# Designing a minibinder for 8-oxo-dGTP diphosphatase

The target, 8-oxo-dGTP diphosphatase: MKTVRVVAAVIKSTNENKEPIIFATQRGYGDFKGGWEFPGGKIEEGETPEQALKREIMEELDTEISVGELIDTIEYDYPQFHLSMDCFWCEIVSGNLVLKEHEAARWLTKKQLNDVKWLPADVTLIEKIGKEIPGKQVKRKK

The starting minibinder: GERRVRALKREYGLPHLDLQFVVDFYEVFGEMMARAFLRIARETGASVRDELEDVAIEVFDAAFYGR

All structures and binding outcomes here are computed predictions, and none has been measured.

## Round 1: p.Phe29Ile + p.Glu31Asp + p.Phe60Ile

Binder Phe29 and Phe60 rest against target Tyr78, Phe81 and nearby hydrophobic residues, while binder Glu31 makes a backbone hydrogen bond with target Asp31. Would this variant be preferred over the incumbent, the best design so far?

No, the incumbent is predicted to bind far better. The variant has no reliable pose, perhaps because isoleucine cannot fill the space of an aromatic ring.

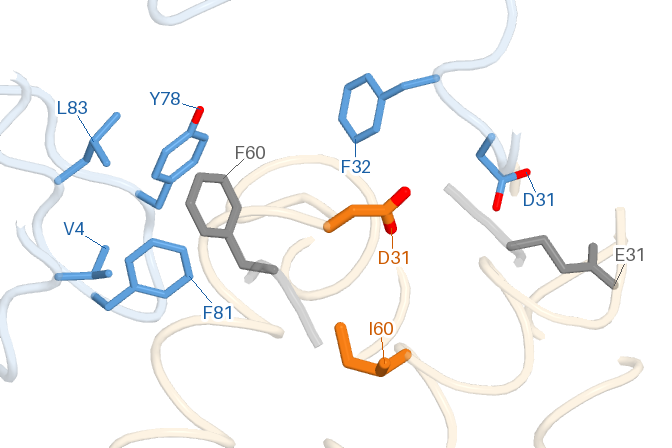
Mutations p.Phe60Ile + p.Glu31Asp, laid onto the earlier pose near target Asp31, Tyr78 and Phe81, with old side chains gray, new ones orange and target residues blue. Each close-up shows one of several predicted models, with close polar atoms joined by dashes; the text counts only contacts that most of the models share.

## Round 2: p.Val28Thr + p.Met32Arg + p.Ala36Asp

Binder Val28 touches target Tyr78 and Pro79, binder Met32 lies along target Tyr29 to Asp31, and binder Ala36 has no steady partner. Is this an upgrade or a downgrade?

A predicted upgrade, and the new incumbent. Thr28 keeps valine's partners, Arg32 keeps target Tyr29 and Gly30, and Asp36 hydrogen-bonds to Tyr29. That bond may help, though no mutation is tested alone.

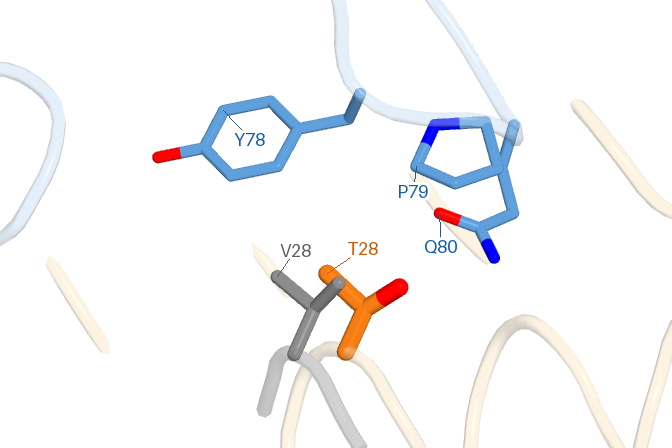
Mutation p.Val28Thr beside target Tyr78, Pro79 and Gln80.

## Round 3: p.Thr28Ala + p.Arg32Asp + p.Phe64Tyr

Binder Thr28 and Arg32 sit as just described, and Phe64 meets target Phe32 and Leu119. Would you call the result a stronger or weaker binder?

Weaker, by prediction. Tyr64 adds target Arg27 and Asp32 stays on target Tyr29, but Ala28 loses target Tyr78. Alanine may be too short there.

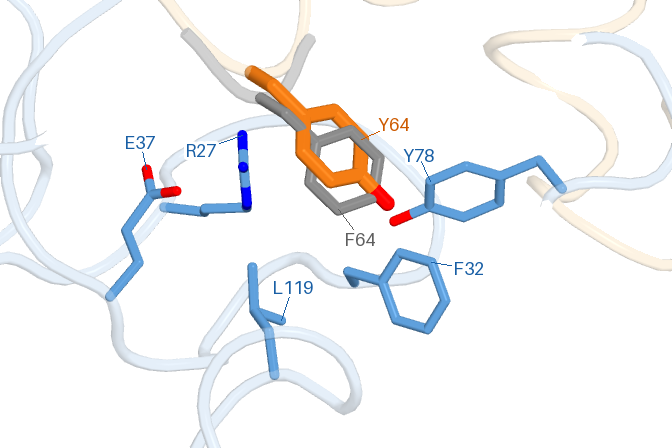
Mutation p.Phe64Tyr among target Arg27, Phe32 and Leu119.

## Round 4: p.Asp36Val + p.Ala56Gln + p.Arg67Asn

Binder Asp36 bonds to target Tyr29, Ala56 nestles against target Gln80 and Phe81, and Arg67 touches target Glu101. Would this variant be preferred for engaging the target?

No, the incumbent's modelled binding is far better. No dependable pose emerges. Valine cannot make the side-chain hydrogen bond, and glutamine may not fit alanine's space.

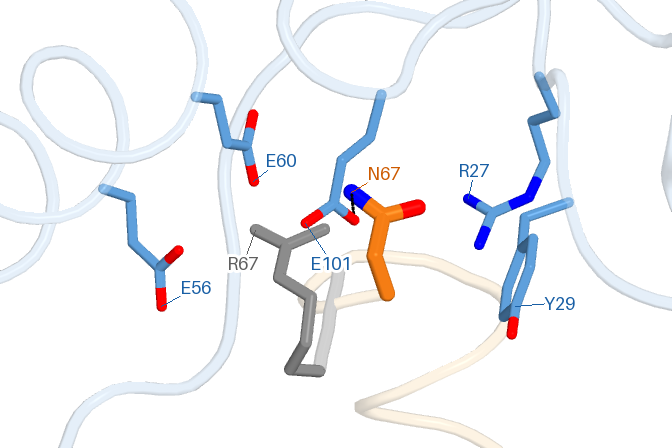
Mutation p.Arg67Asn near target Glu56, Glu60 and Glu101.

## Round 5: p.Arg32Asp + p.Ala63Tyr + p.Phe64Tyr

Binder Arg32 and Ala63 both touch target Tyr29, and Phe64 contacts target Phe32 and Leu119. For binding, is this an upgrade or a downgrade?

A computed downgrade. Tyr63 keeps target Tyr29, but Asp32 leaves it, the binder's Asp36 loses its bond to it, and Tyr64 loses target Phe32. A looser hold on this loop may be the cost.

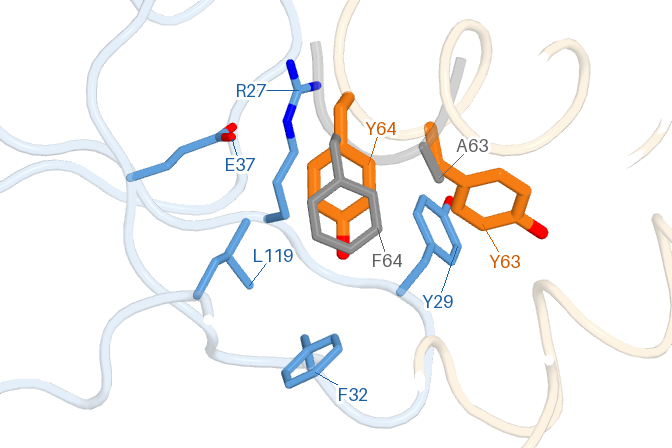
Mutations p.Phe64Tyr + p.Ala63Tyr near target Arg27, Tyr29 and Phe32.

## Round 6: p.Met33Phe + p.Asp50Gln + p.Glu53Gln

Binder Met33 grazes target Phe32. Binder Asp50 forms a salt bridge with target Lys2, whose backbone bonds to Glu53. Stronger or weaker?

Much weaker, the prediction says. Phe33 reaches target Tyr29, but neither glutamine holds Lys2. Neutral amides are probably poor substitutes for acids beside this lysine.

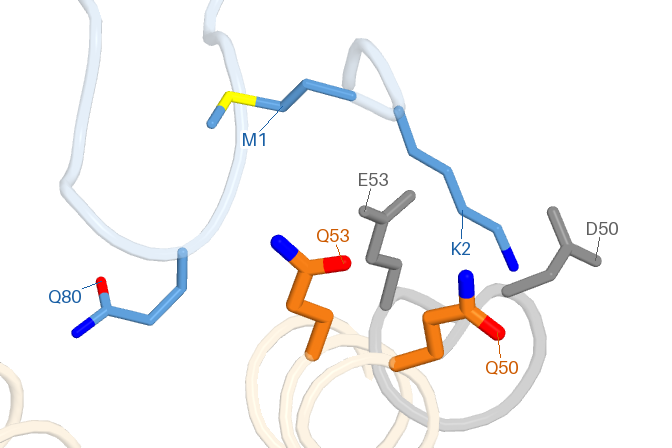
Mutations p.Glu53Gln + p.Asp50Gln near target Met1, Lys2 and Gln80.

## Round 7: p.Phe29Leu + p.Glu53Met + p.Ile57Gln

Binder Phe29 meets target Phe32, Tyr78 and Phe81, Glu53 holds target Lys2, and Ile57 covers target Val4 and Phe81. Would you prefer this variant to the incumbent?

No, the incumbent is expected to bind far better. The variant's placement is uncertain. Plausibly, a lost ring and a polar glutamine both spoil the hydrophobic packing.

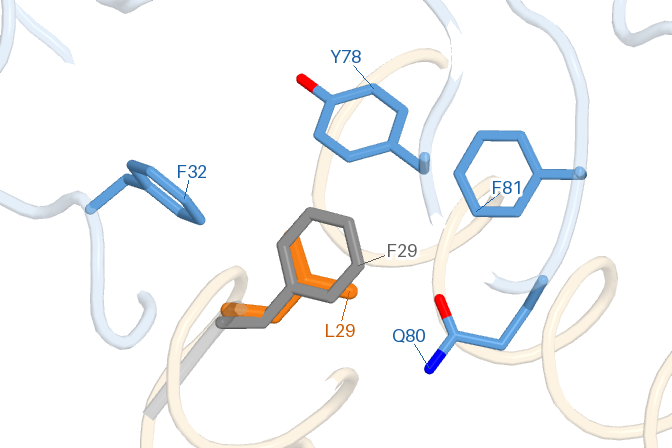
Mutation p.Phe29Leu facing target Phe32, Tyr78 and Phe81.

## Round 8: p.Phe25His + p.Gly30Arg + p.Asp54Gln

Binder Phe25 leans on target Gln80, binder Gly30 brushes target Asp31, and Asp54 pairs with target Lys2. Upgrade or downgrade?

A large predicted downgrade, without a credible pose. Glutamine cannot keep the salt bridge, and the binder's loop may need glycine's flexibility.

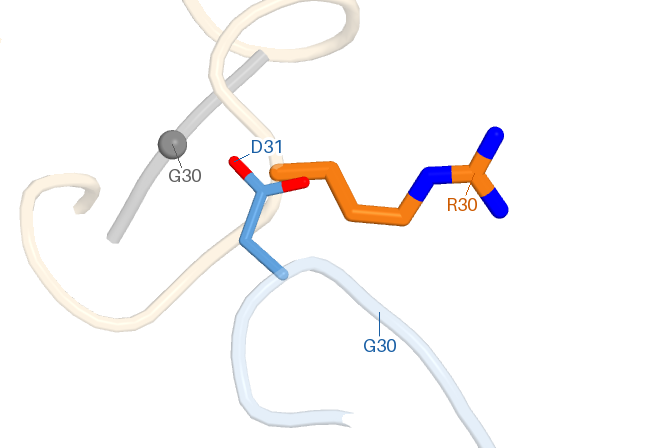
Mutation p.Gly30Arg, laid onto the earlier pose beside target Gly30 and Asp31.

## Round 9: p.Thr28Ala + p.Phe64Tyr + p.Tyr65Arg

Binder Thr28 touches target Tyr78 and Pro79, Phe64 touches target Phe32 and Leu119, and Tyr65 lies over target Val6, Gly40 and Gly41. Would the result bind more strongly or more weakly?

More weakly, as modelled. Tyr64 shifts onto the glycines, Arg65 forms a salt bridge with target Glu56, and Ala28 hardly reaches Tyr78. The new bridge apparently does not repay the lost packing.

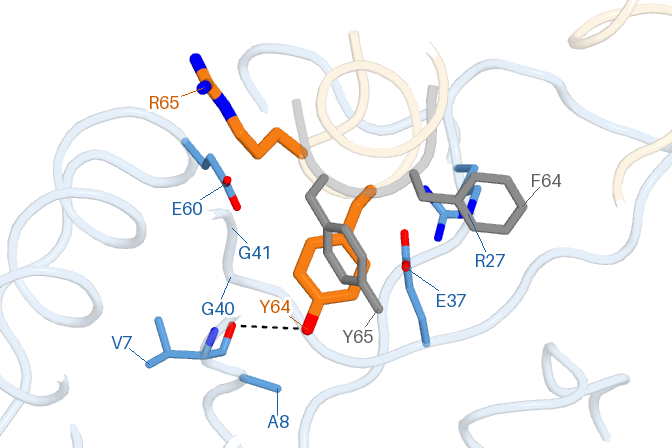
Mutations p.Phe64Tyr + p.Tyr65Arg near target Val7, Glu37, Gly40 and Gly41.

## Round 10: p.Phe29His + p.Ala56Met + p.Asp61Glu

Binder Phe29 and Ala56 both contact target Phe81, while Asp61 touches target Lys42, close to the like charge of target Glu44. Would this variant be preferred?

No, predicted binding strongly favors the incumbent. The variant finds no convincing pose. Histidine may be too polar for the aromatic cluster, and methionine too bulky for position 56.

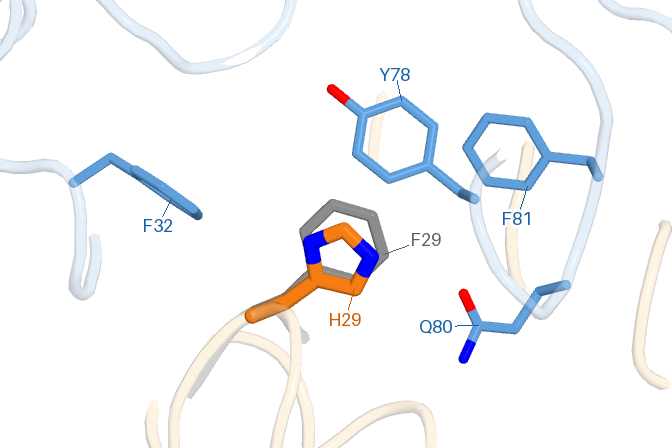
Mutation p.Phe29His, laid onto the earlier pose near target Phe32, Tyr78 and Phe81.

## Round 11: p.Asp50Glu + p.Ala56Gly + p.Phe60Leu

Binder Asp50 pairs with target Lys2, Ala56 meets target Gln80 and Phe81, and Phe60 fits against target Tyr78, Phe81 and Leu83. Is the variant an upgrade or a downgrade?

A steep computed downgrade, with no trustworthy pose. Smaller residues at 56 and 60 could leave gaps, and glycine tends to destabilize helices.

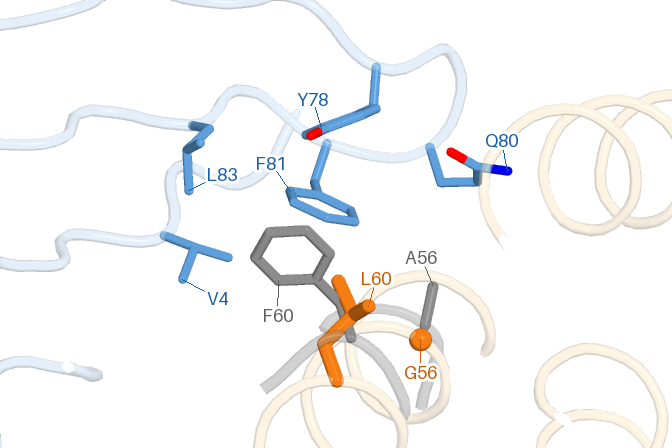
Mutations p.Phe60Leu + p.Ala56Gly near target Tyr78, Phe81 and Leu83.

## Round 12: p.Glu31Gln + p.Glu53Asp + p.Ile57Leu

Binder Glu31 bonds through the backbone to target Asp31, Glu53 reaches target Lys2, and Ile57 contacts target Val4 and Phe81. Would you expect a stronger or weaker binder?

Far weaker, in the prediction. These mutations are conservative, yet no reliable pose remains. Reach and branching may matter as much as chemical class.

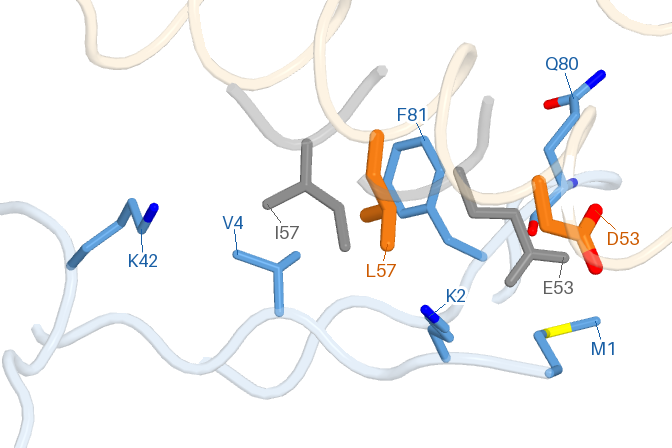
Mutations p.Ile57Leu + p.Glu53Asp near target Lys2, Val4 and Phe81.

## Round 13: p.Phe29Val + p.Glu31His + p.Arg32Val

Binder Phe29 sits among the target's aromatic rings, while Glu31 and Arg32 line the target's Tyr29 to Asp31 loop. Would this variant displace the incumbent?

No, the incumbent is modelled to bind far better. The variant cannot be placed with confidence. As with isoleucine, leucine and histidine, valine may be unable to reproduce Phe29's broad nonpolar face.

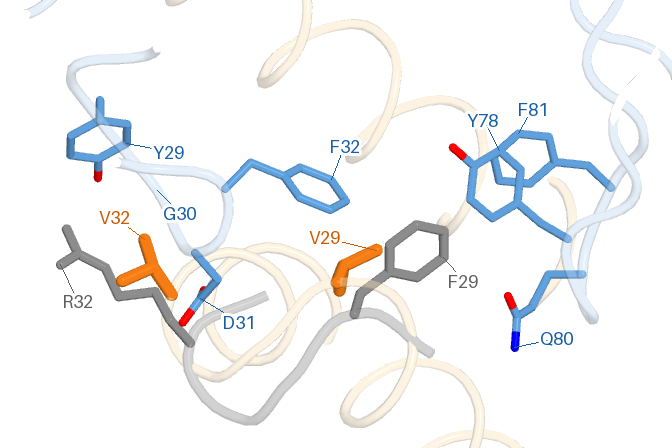
Mutations p.Phe29Val + p.Arg32Val near target Tyr29, Phe32, Tyr78 and Phe81.

## Round 14: p.Ile57Phe + p.Phe60Met + p.Arg67Glu

Binder Ile57 and Phe60 share target Phe81, and Arg67 rests on target Glu101. An upgrade or a downgrade for binding?

A large downgrade is predicted, and the pose is unresolved. Moving the ring may disrupt a close fit, and Glu67 could repel the target's glutamates.

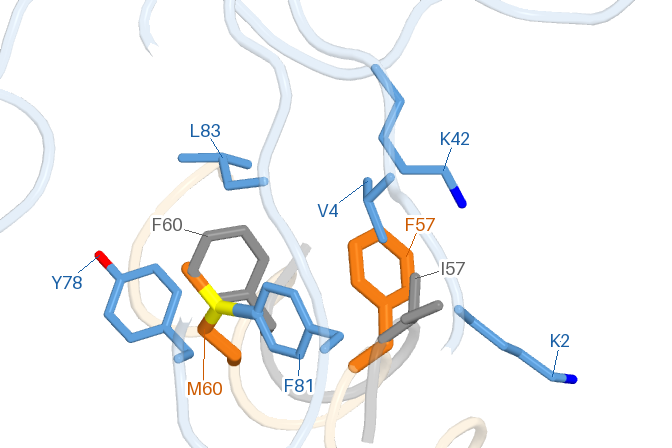
Mutations p.Ile57Phe + p.Phe60Met near target Val4, Tyr78, Phe81 and Leu83.

## Round 15: p.Glu31Asp + p.Asp54Glu + p.Ile57Leu

Binder Glu31 contacts target Asp31, Asp54 forms a salt bridge with target Lys2, and Ile57 lies on target Val4 and Phe81. Is the result stronger or weaker?

Much weaker, as computed, with no dependable pose. Every charge is preserved, so shape is the likely problem. Leu57 is shared with round 12, but is never isolated.

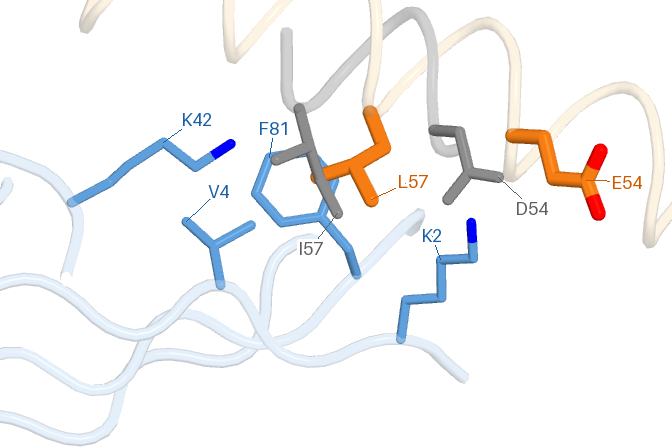
Mutations p.Ile57Leu + p.Asp54Glu near target Lys2, Val4 and Phe81.

## Round 16: p.Met33Glu + p.Val48Thr + p.Asp61Leu

Binder Met33 skims target Phe32, Val48 has no steady partner, and Asp61 touches target Lys42 near target Glu44. Would this variant be preferred over the incumbent?

Yes, it is predicted to bind better and becomes the incumbent. Leu61 keeps Lys42, adds target Val4 and removes the like-charge pairing. Glu33 only grazes target Tyr29 and Thr48 makes no lasting contact, so leucine is the likeliest contributor, though unproven.

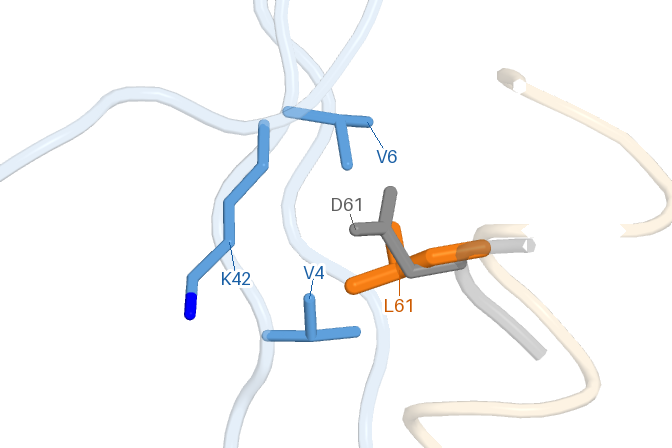
Mutation p.Asp61Leu beside target Val4, Val6 and Lys42.

## Round 17: p.Asp24Ser + p.Val59Ala + p.Ala62Arg

Binder Asp24 makes a backbone hydrogen bond with target Gln80, Val59 has no steady partner, and Ala62 brushes target Arg27. Upgrade or downgrade?

A modelled upgrade, which takes over as incumbent. Ser24 adds side-chain hydrogen bonding to Gln80, while Ala59 and Arg62 make no steady contact. Elsewhere, binder Thr28 bonds to Gln80 and Arg67 pairs with target Glu56, albeit near target Arg55. These polar links may explain the gain.

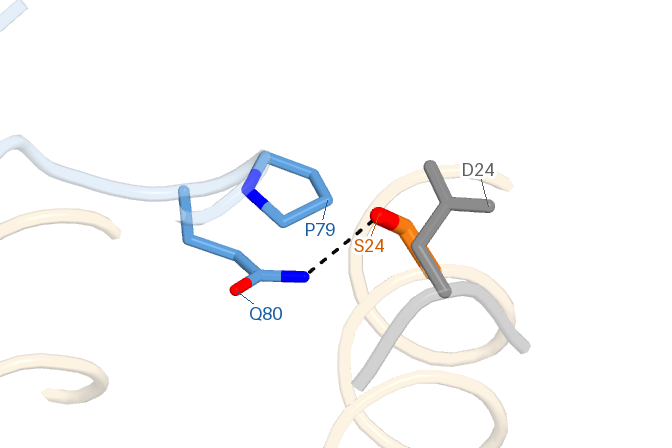
Mutation p.Asp24Ser beside target Pro79 and Gln80.

## Round 18: p.Phe25Tyr + p.Glu33Arg + p.Tyr65Glu

Binder Phe25 rests on target Gln80, Glu33 now has no steady partner, and Tyr65 covers target Gly40 and Gly41. Would you call the result stronger or weaker?

Weaker, by prediction. Tyr25 keeps Gln80 and Arg33 gains a salt bridge with target Glu37, but Glu65 sits close to target Glu56. Repulsion there, plus the loss of Thr28's bond to Gln80, may outweigh the gain.

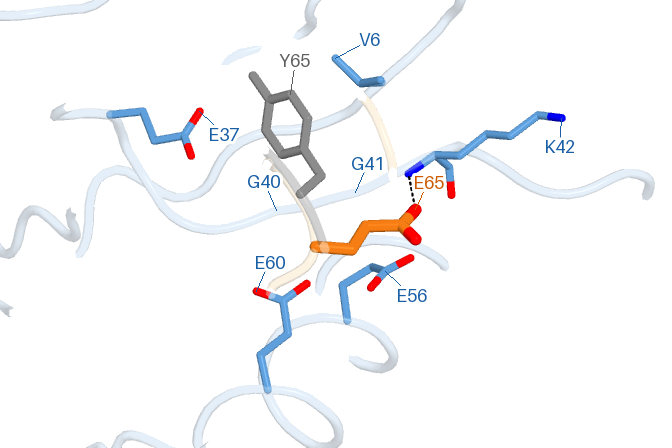
Mutation p.Tyr65Glu near target Gly41, Lys42 and Glu56.

## Round 19: p.Ser24Asp + p.Arg32Thr + p.Arg49Glu

Binder Ser24 bonds to target Gln80, Arg32 no longer has a steady partner, and Arg49 grazes target Pro79. Would this variant be preferred?

No, the incumbent is expected to bind better. Thr32 engages target Tyr29 to Asp31, while Glu49 makes no steady contact. The side-chain bonds from binder positions 24 and 28 to Gln80 vanish, as does Arg67's bridge to target Glu56. Undoing those gains from round 17 probably explains the decline.

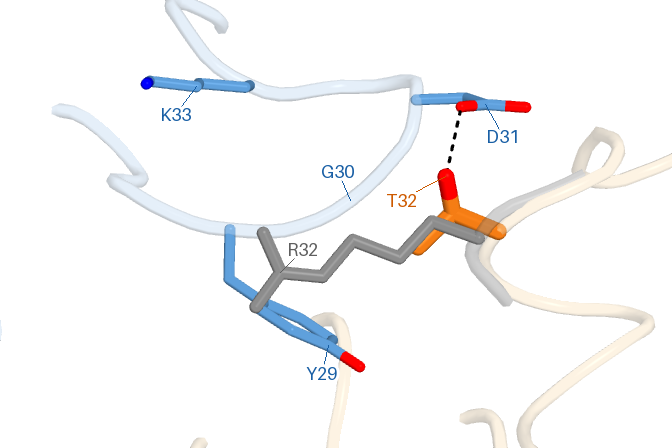
Mutation p.Arg32Thr beside target Tyr29, Gly30 and Asp31.

## What the target wants

The best design carries the mutations of rounds 2, 16 and 17, and has a confidently modelled interface and far better predicted binding than the start.

Its sequence: GERRVRALKREYGLPHLDLQFVVSFYETFGEREARDFLRIARETGASTRDELEDVAIEAFLRAFYGR

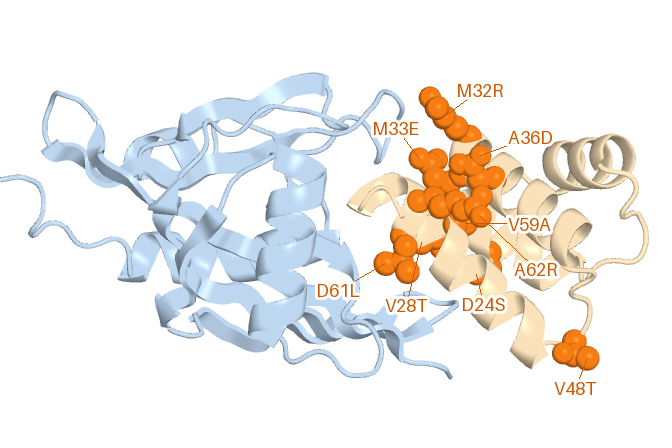
The final complex, with the target pale blue, the binder pale orange and side chains that differ from the start as orange spheres.

The predictions favor a closely fitted hydrophobic center: binder Phe29, Ala56, Ile57 and Phe60 around target Phe81, reaching Val4, Tyr78 and Leu83, with Leu61 extending the patch. Aromatic binder residues flank it, with Phe21 and Phe25 on target Gln80, Phe64 on target Phe32 and Leu119, and Tyr65 over target Gly40 and Gly41.

Around the edge, they favor acids at binder positions 50, 53 and 54 for target Lys2, small hydroxyl side chains at 24 and 28 for target Gln80, and arginine at 67 for target Glu56, Glu59 and Glu101.

They disfavor variants that replace the central rings, resize Ala56, reshape Ile57, neutralize the acids beside Lys2, put tyrosine at 64 or put a charge at 65. Because mutations always come in groups, these preferences are inferences from whole variants.